# Shaping a minibinder for sirohydrochlorin cobaltochelatase

The binder covers a surface of Peptococcus sirohydrochlorin cobaltochelatase formed by a helix, a strand and adjoining loops, where nonpolar side chains lie beside a lysine and an arginine. Every structure and every effect on binding described here is computed, not measured.

Target sequence: MNNTAVVILGHGSRRSEGQVTVTQTADRYRQNHPEYRTAYAFMEFVEPTLPQITAELYEDGIRVFYVVPLFLSMGTHCAKHMPEMIATLRQGYPDAEFLLAPPLGADPLLCTIVEKRVQSLASDRSERGEERHDSDATL

The starting 81-residue binder, our first working design: SEEEAREAARELEKYFGGKTYIVPWVEWAVQEDLFEPMLAYVKTQGYDVKDEKLFQLLVAFARAHGKEVDEEELRKLAEKQ

Backbone model:
């Protein structure tokens, strides 16, 4: 996979909301998967943009791009523009392959994350109840 | 039904020449009621969404996922691509 990159794609915001999640996810993926060149990009408002990072990676020898949108949902505007952006990149880099994954959205693993959050809250509530009882018992 | 959805997915994968990464994006878009973006995506993969065989496969796929599809409206969207 020396010619393959994974691009974690964030939406971008005029505010800095969500940028850390995108960069942290890319950093963690890179650490766990050194067989890929891992990068991040944003669709709007924030650099690097997907065209910018594509140009950099292409110059470095990348010819296969796995583009993974880090979105829970996207509106019609974004959902239409993302495939169009990929099509434009394909026209500019005809010897490269671009594969666009669906956003995280309806992935069943989201329910697993919710379960973990609920379990943590339930454990905290039980521990505070036991902590109160333990404190009373020292009396 | 889940079986109808799997069968429709297999027919689409066959149409796409065995490529397996396209149907997941189409499925996501259909489930989100993003039909115009779904057609745009399929076009970016090099397919003519006005081709009648492909159009009917996409309609069947959406209906297998429980969507009410207005074929006339969807065809108008496909012609804009």
């Amino acid at each position: 996979m020396n010619n393959t990159a994974v691009v974690i794609l964030g939406h971008g915001s005029r505010r800095s909301e969500g940028q850390v999640t995108v960069t942290q996810t890319a950093d963690r993926y890179r650490q766990n998967h050194p067989e890929y060149r891992t990068a991040y990009a944003f669709m709007e408002f924030v650099e690097p943009t997907l065209p910018q990072i594509t140009a950099e990676l292409y110059e470095d020898g990348i010819r296969v791009f796995y583009v993974v949108p880090l979105f829970l949902s996207m509106g019609t505007h974004c959902a239409k523009h993302m495939p169009e952006m990929i099509a434009t990149l394909r026209q500019g880099y005809p010897d490269a392959e671009f594969l666009l994954a669906p956003p995280l959205g309806a992935d069943p693993l989201l329910c697993t994350i919710v379960e973990k959050r609920v379990q943590s809250l339930a454990s905290d509530r039980s521990e505070r109840g036991e902590e109160r009882h333990d404190s009373d018992a020292t009396l | 039904s889940e079986e109808e959805a799997r069968e429709a997915a297999r027919e689409l994968e066959k149409y796409f020449g065995g490529k397996t990464y396209i149907v997941p994006w189409v499925e996501w878009a259909v489930q989100e009621d993003l039909f115009e973006p779904m057609l745009a995506y399929v076009k970016t993969q090099g397919y003519d969404v006005k081709d009648e065989k492909l159009f009917q496969l996409l309609v069947a796929f959406a209906r297998a996922h429980g969507k009410e599809v207005d074929e006339e409206e969807l065809r108008k969207l496909a012609e804009k691509q």

Mutations always belong to the binder, which meets the target through its second and third helices and the loop between them. Each design is built from the current working design and compared with it.

## Leu34Phe/Glu36Tyr/Pro37Met

Loop residue Leu34 touches the target's Thr76. In helix 3, Glu36 forms a salt bridge with target Lys80, and Pro37 meets Thr76, Ala79 and Lys80. What do three larger side chains do here?

Result: The design ranks far worse, with no reliable placement on the target. Crowding or the removed charge pair may be responsible.

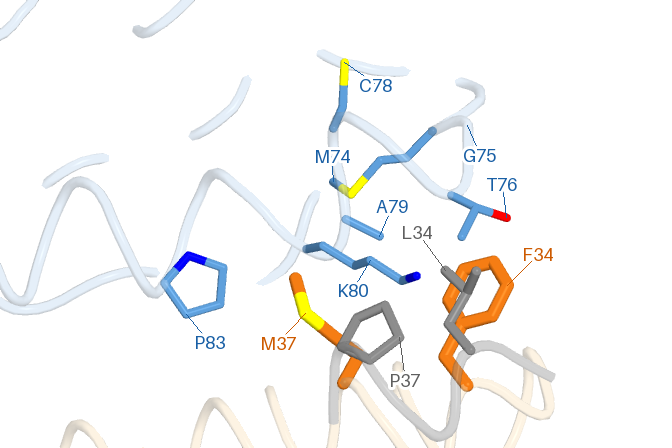
Pro37Met and Leu34Phe near target Thr76, Ala79 and Lys80, with old side chains gray, new ones orange and target residues blue. Each close-up shows one of several predicted models, with close polar atoms joined by dashes; a bond that most other predictions lack is treated as absent in the text.

## Leu34Tyr/Glu36Arg/Tyr41Trp

Tyr41, in helix 3, rests against the target's Pro83 and Leu100. What if it and Leu34 grow while Lys80's partner reverses charge?

Result: This underperforms badly in silico, and its binding mode is uncertain. Arginine could repel Lys80, though either ring might also fit poorly.

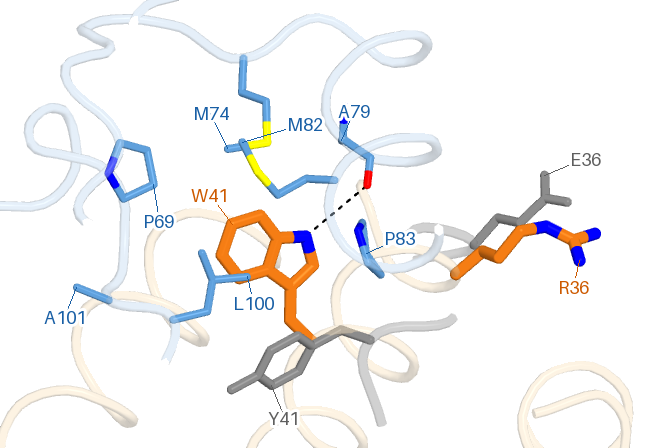
Tyr41Trp and Glu36Arg with target Ala79, Pro83 and Leu100.

## Pro37Asn/Thr44Asp

Thr44, in helix 3, contacts target Pro83 and Ala87, and its backbone hydrogen-bonds to Arg90. How do more polar residues fare here and at Pro37?

Result: The pair is predicted to diminish binding sharply, leaving no dependable model. Both sites have nonpolar neighbors, which may make shedding water costly.

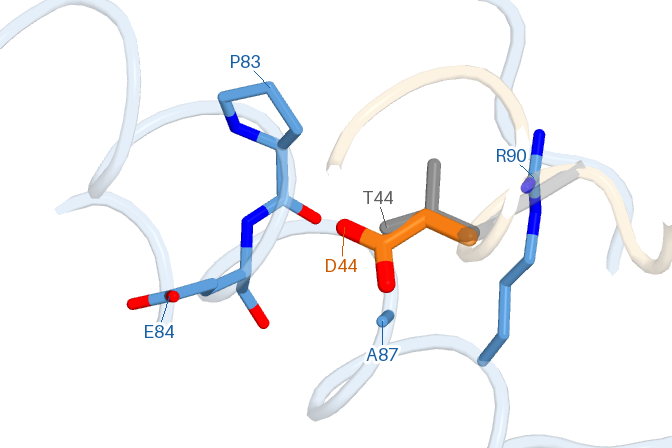
Thr44Asp, overlaid on the earlier pose, near target Pro83, Ala87 and Arg90.

## Trp25Tyr/Pro37Tyr

Trp25, in helix 2, spans the target's Pro83, Leu100, Ala101 and Pro102. Can tyrosine replace both it and Pro37?

Result: The design ranks worse, and its position is unresolved. Tyrosine may cover too little at 25 or take too much room at 37.

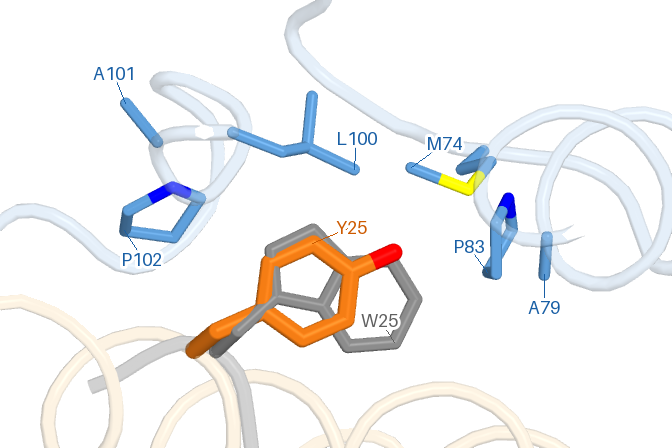
Trp25Tyr beside target Pro83, Leu100, Ala101 and Pro102.

## Trp28Leu/Ala40Ile

Trp28, in helix 2, contacts target Met74, Ala79, Pro102 and Pro103, while Ala40, in helix 3, only grazes Lys80 and Pro83. What happens when one shrinks and the other grows?

Result: The ranking is essentially unchanged, so neither mutation is kept. Leu28 touches Met74, Pro103 and Ala106, Ile40 meets Lys80, and binder Trp25 adds Met74, Met82 and Pro103. Thr44 loses target Ala87. Gains and losses may cancel.

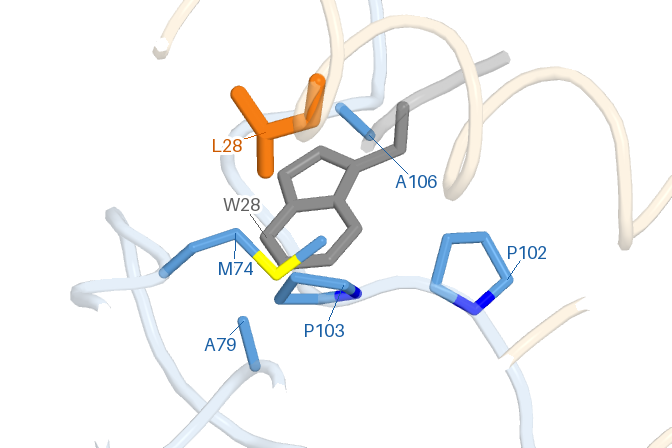
Trp28Leu near target Met74, Pro103 and Ala106.

## Ala40Ile/Gln45Tyr

Gln45, in helix 3, hydrogen-bonds to the target's Arg90. How does tyrosine there combine with isoleucine at the lightly engaged position 40?

Result: The pair is predicted to boost binding and becomes the working design. Tyr45 keeps the hydrogen bond and also lies against Arg90, while Ile40 meets Lys80. Binder Leu34 gains Ala79, and Thr44 adds a hydrogen bond to Arg90. Covering the long lysine and arginine side chains plausibly helps, though neither mutation is tested alone.

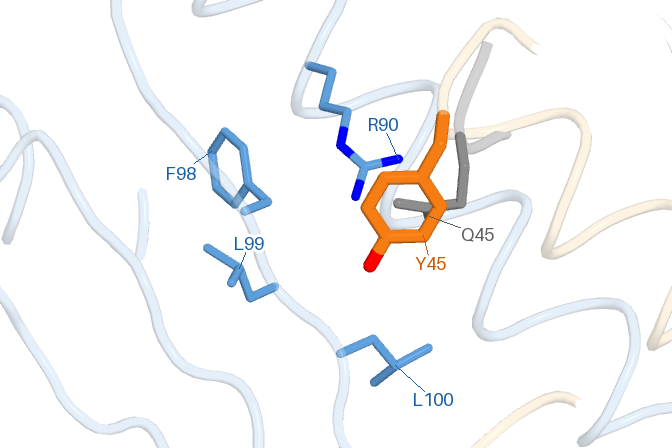
Gln45Tyr with target Arg90, Phe98 and Leu100.

## Leu34Gln/Ile40Gly/Tyr41Gln

Leu34 now touches target Thr76 and Ala79, Ile40 touches Lys80, and Tyr41 hydrogen-bonds to the Leu100 backbone besides making its nonpolar contacts. What follows from two glutamines and a glycine?

Result: The mutations are predicted to destabilize the complex severely, and no trustworthy arrangement emerges. All three remove nonpolar surface, and glycine may loosen the helix.

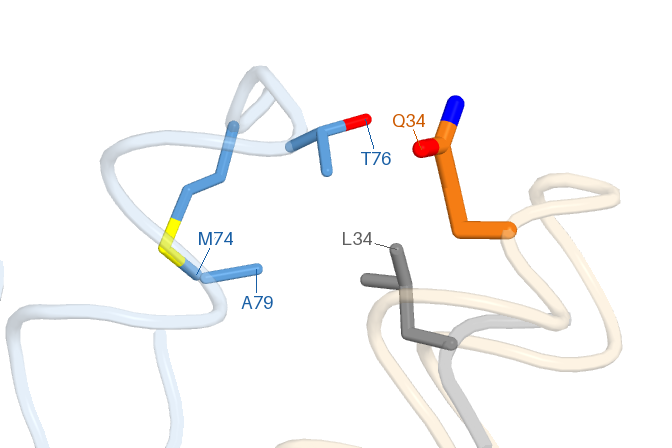
Leu34Gln near target Met74, Thr76 and Ala79.

## Tyr21Leu/Glu36Phe/Thr44Ser

Tyr21, in helix 2, leans on the target's Leu99. What if it becomes leucine, Glu36 trades its salt bridge for a ring, and Thr44, beside target Pro83 and Ala87, loses a methyl group?

Result: The design ranks far worse and cannot be placed with confidence. Lost charge pairing and thinner packing are both possible causes.

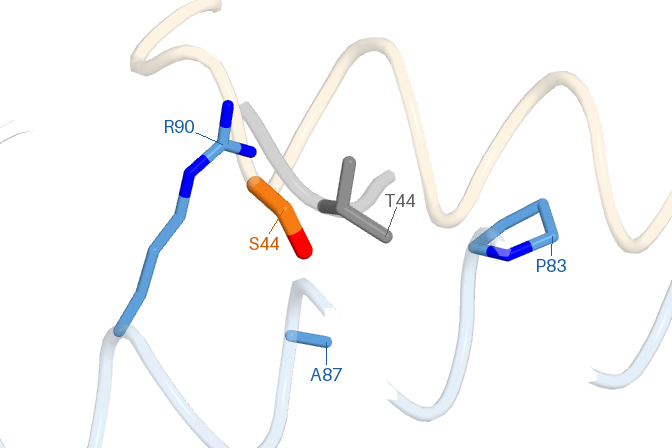
Thr44Ser beside target Pro83, Ala87 and Arg90.

## Leu34Ile/Tyr41Leu

Leu34 sits against target Thr76 and Ala79, and Tyr41 against Pro83 and Leu100. Will other hydrophobic residues serve?

Result: This design underperforms in silico. Ile34 only brushes its neighbors, and Leu41 keeps Pro83 but loses Leu100, including the hydrogen bond. Binder Tyr45 picks up a bond to that backbone, and other contacts shift. Shape and reach seem to matter beyond hydrophobicity.

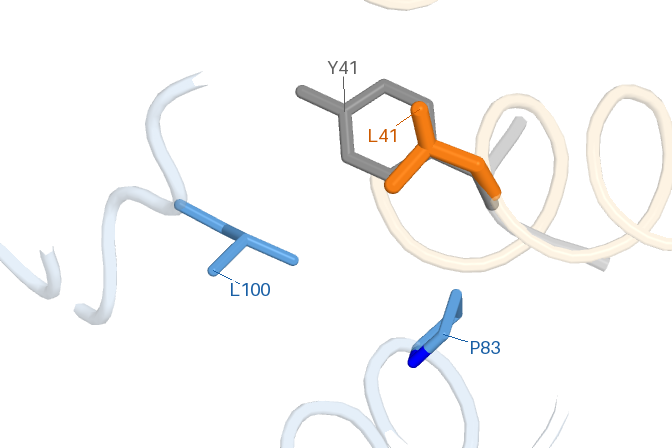
Tyr41Leu with target Pro83 and Leu100.

## Ser1Gly/Trp28Phe/Thr44Ala

Ser1 has no lasting target contact. Trp28 now meets target Met74, Pro102, Pro103 and Ala106, while Thr44 touches Pro83 and Ala87 and hydrogen-bonds to Arg90. What does trimming all three do?

Result: It strongly outperforms the working design in silico and replaces it. Gly1 remains out of contact, Phe28 keeps all four partners, and Ala44 retains Ala87 and the backbone bond to Arg90. Binder Tyr45 gives up its Arg90 hydrogen bond, touches Ile86, and bonds to the backbones of Phe98 and Leu100. Smaller side chains may let it settle against the strand, but no single mutation can take the credit.

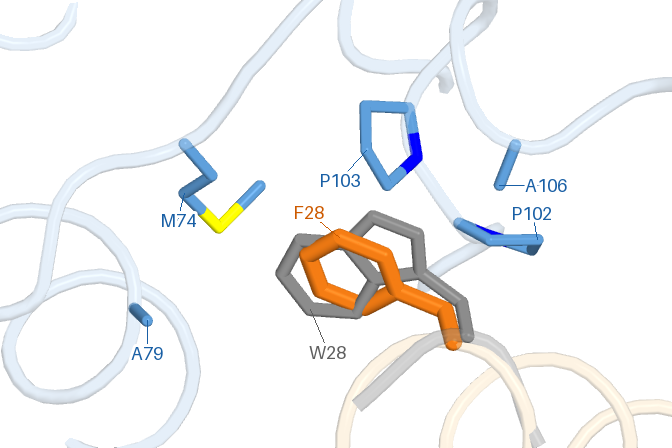
Trp28Phe with target Met74, Pro102, Pro103 and Ala106.

## Tyr21Leu/Tyr45Trp

Tyr21 contacts target Leu99, while Tyr45 links Ile86 and Arg90 to the strand backbone. Can leucine and tryptophan fill these roles?

Result: Predicted binding is greatly diminished, with no clear docking position. Tryptophan lacks the hydroxyl that probably makes the strand bonds, though Leu21 may contribute.

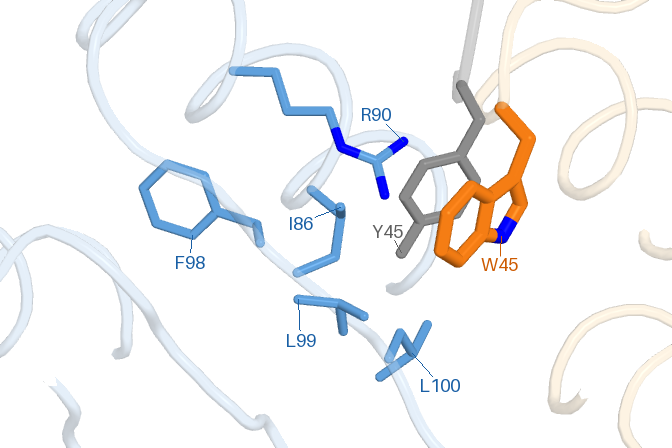
Tyr45Trp near target Ile86, Arg90, Phe98 and Leu100.

## Ile40Leu/Tyr41Arg/Ala44Pro

Ile40 touches target Lys80 and Pro83, Tyr41 meets Pro83 and Leu100, and Ala44 meets Ala87. How does helix 3 take these three replacements?

Result: The design ranks far worse, its placement doubtful. Proline may distort the helix, and arginine brings charge to a nonpolar patch.

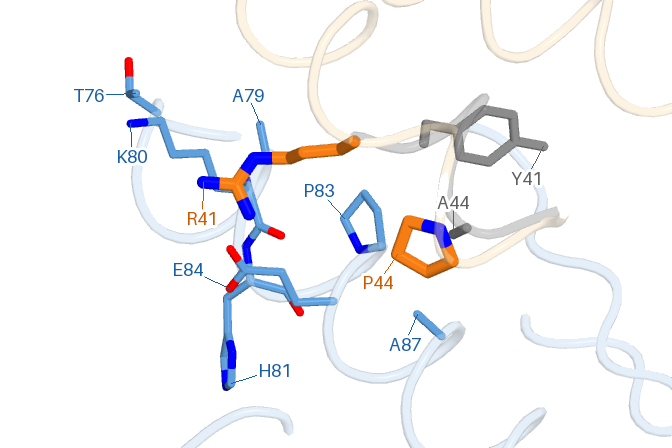
Tyr41Arg and Ala44Pro, overlaid on the earlier pose, near target Lys80, Pro83 and Ala87.

## Tyr21Arg/Pro37Glu/Ala44His

These positions touch the target at Leu99, at Ala79 and Lys80, and at Ala87, respectively. What about polar or charged side chains at all three?

Result: They are predicted to destabilize the complex greatly, and the model is unreliable. Histidine may crowd Ala87, while the new charges may suit their nonpolar neighbors poorly.

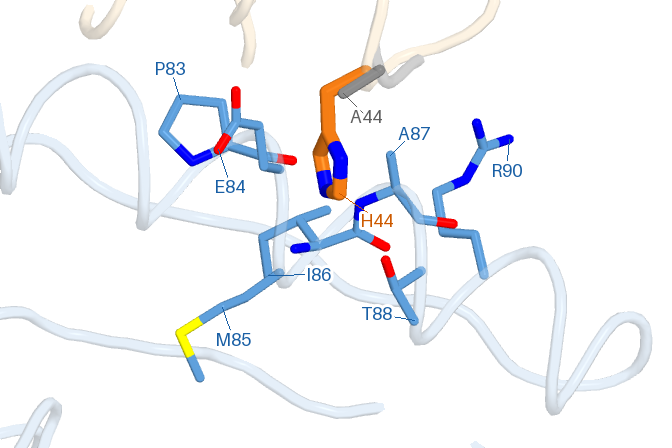
Ala44His, overlaid on the earlier pose, near target Pro83, Ala87 and Arg90.

## Tyr21Phe/Pro37Asp

Tyr21 rests on target Leu99, and Pro37 on Ala79 and Lys80. What if the first loses its hydroxyl and the second becomes acidic?

Result: The design underperforms heavily in silico. Phe21 still touches Leu99, and Asp37 keeps Ala79 and hydrogen-bonds to the Lys80 backbone. These contacts do not explain so large a drop, though losing proline's rigid, nonpolar ring might.

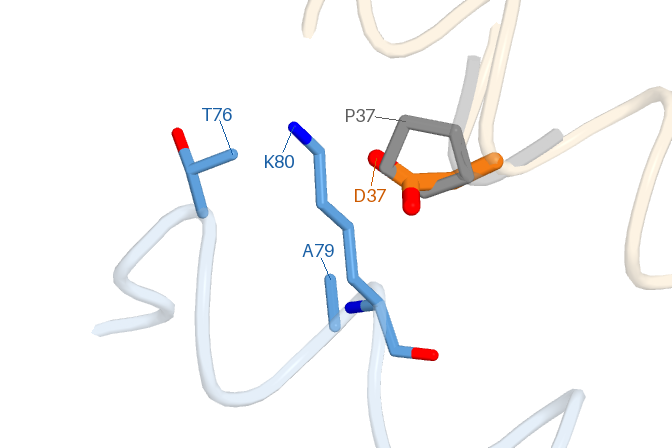
Pro37Asp beside target Thr76, Ala79 and Lys80.

## Pro24Thr/Pro37Arg/Ala44Trp

Pro24, in helix 2, touches the target's Pro102. What happens when it and Pro37, beside Lys80, are replaced, and Ala44, beside Ala87, grows?

Result: This ranks far worse, without a credible bound structure. Arginine may repel Lys80, and tryptophan may not fit.

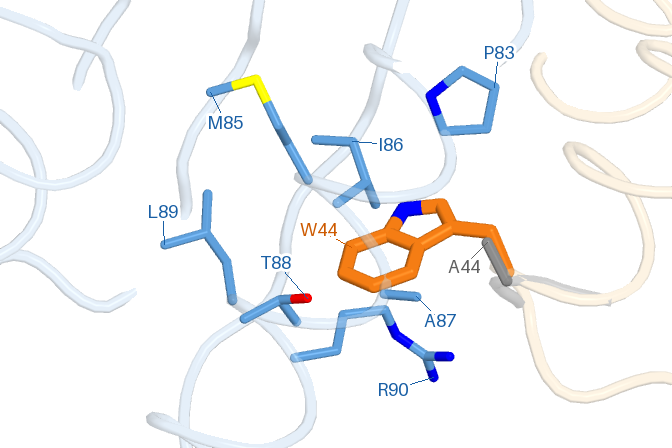
Ala44Trp, overlaid on the earlier pose, near target Pro83, Ala87 and Arg90.

## Tyr21Arg/Leu34Val

Tyr21 covers target Leu99, and Leu34 reaches Thr76 and Ala79. Can arginine and valine do the same?

Result: The pair is predicted to diminish binding steeply, and the interface is undefined. Valine may fall short, and arginine may be a poor partner for Leu99.

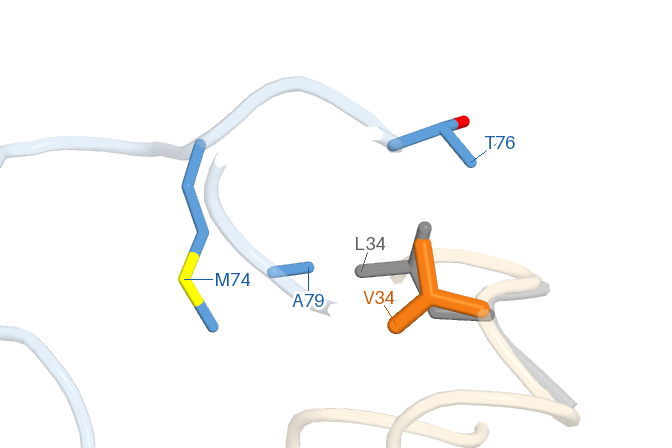
Leu34Val near target Met74, Thr76 and Ala79.

## What the target wants

The best design carries Ser1Gly/Trp28Phe/Ala40Ile/Thr44Ala/Gln45Tyr. It ranks far better than the start and has a confidently predicted interface.

Final sequence: GEEEAREAARELEKYFGGKTYIVPWVEFAVQEDLFEPMLIYVKAYGYDVKDEKLFQLLVAFARAHGKEVDEEELRKLAEKQ

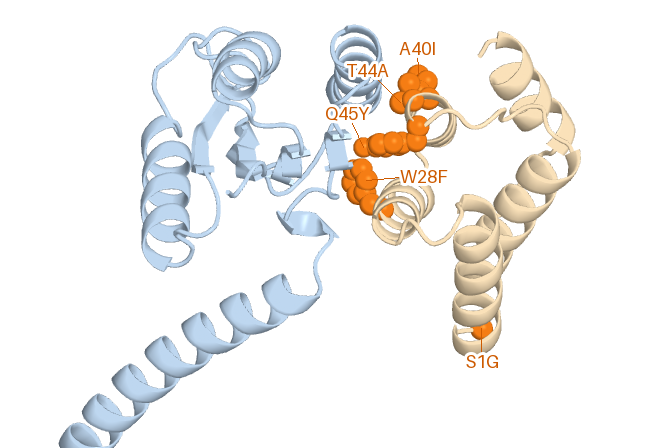
The final complex, with the target pale blue, the binder pale orange and side chains that differ from the start as orange spheres.

Along binder helix 2, the predictions favor rings: Tyr21 against target Leu99, Pro24 and Trp25 against Pro102 and its surroundings, and Phe28 against Met74 and Pro103. In the loop, they favor Leu34 beside Thr76 and Ala79.

Along helix 3, they favor acidic Glu36 for target Lys80, compact Pro37, hydrophobic Ile40 and small, nonpolar Ala44. Tyr41 and Tyr45 combine packing with hydrogen bonds to the target's strand backbone.

The predictions disfavor replacing Tyr21, Leu34, Glu36, Pro37 or Tyr41, and putting polar residues, bulky residues or proline at 44. Because every design changes several positions, these preferences are inferred from combinations.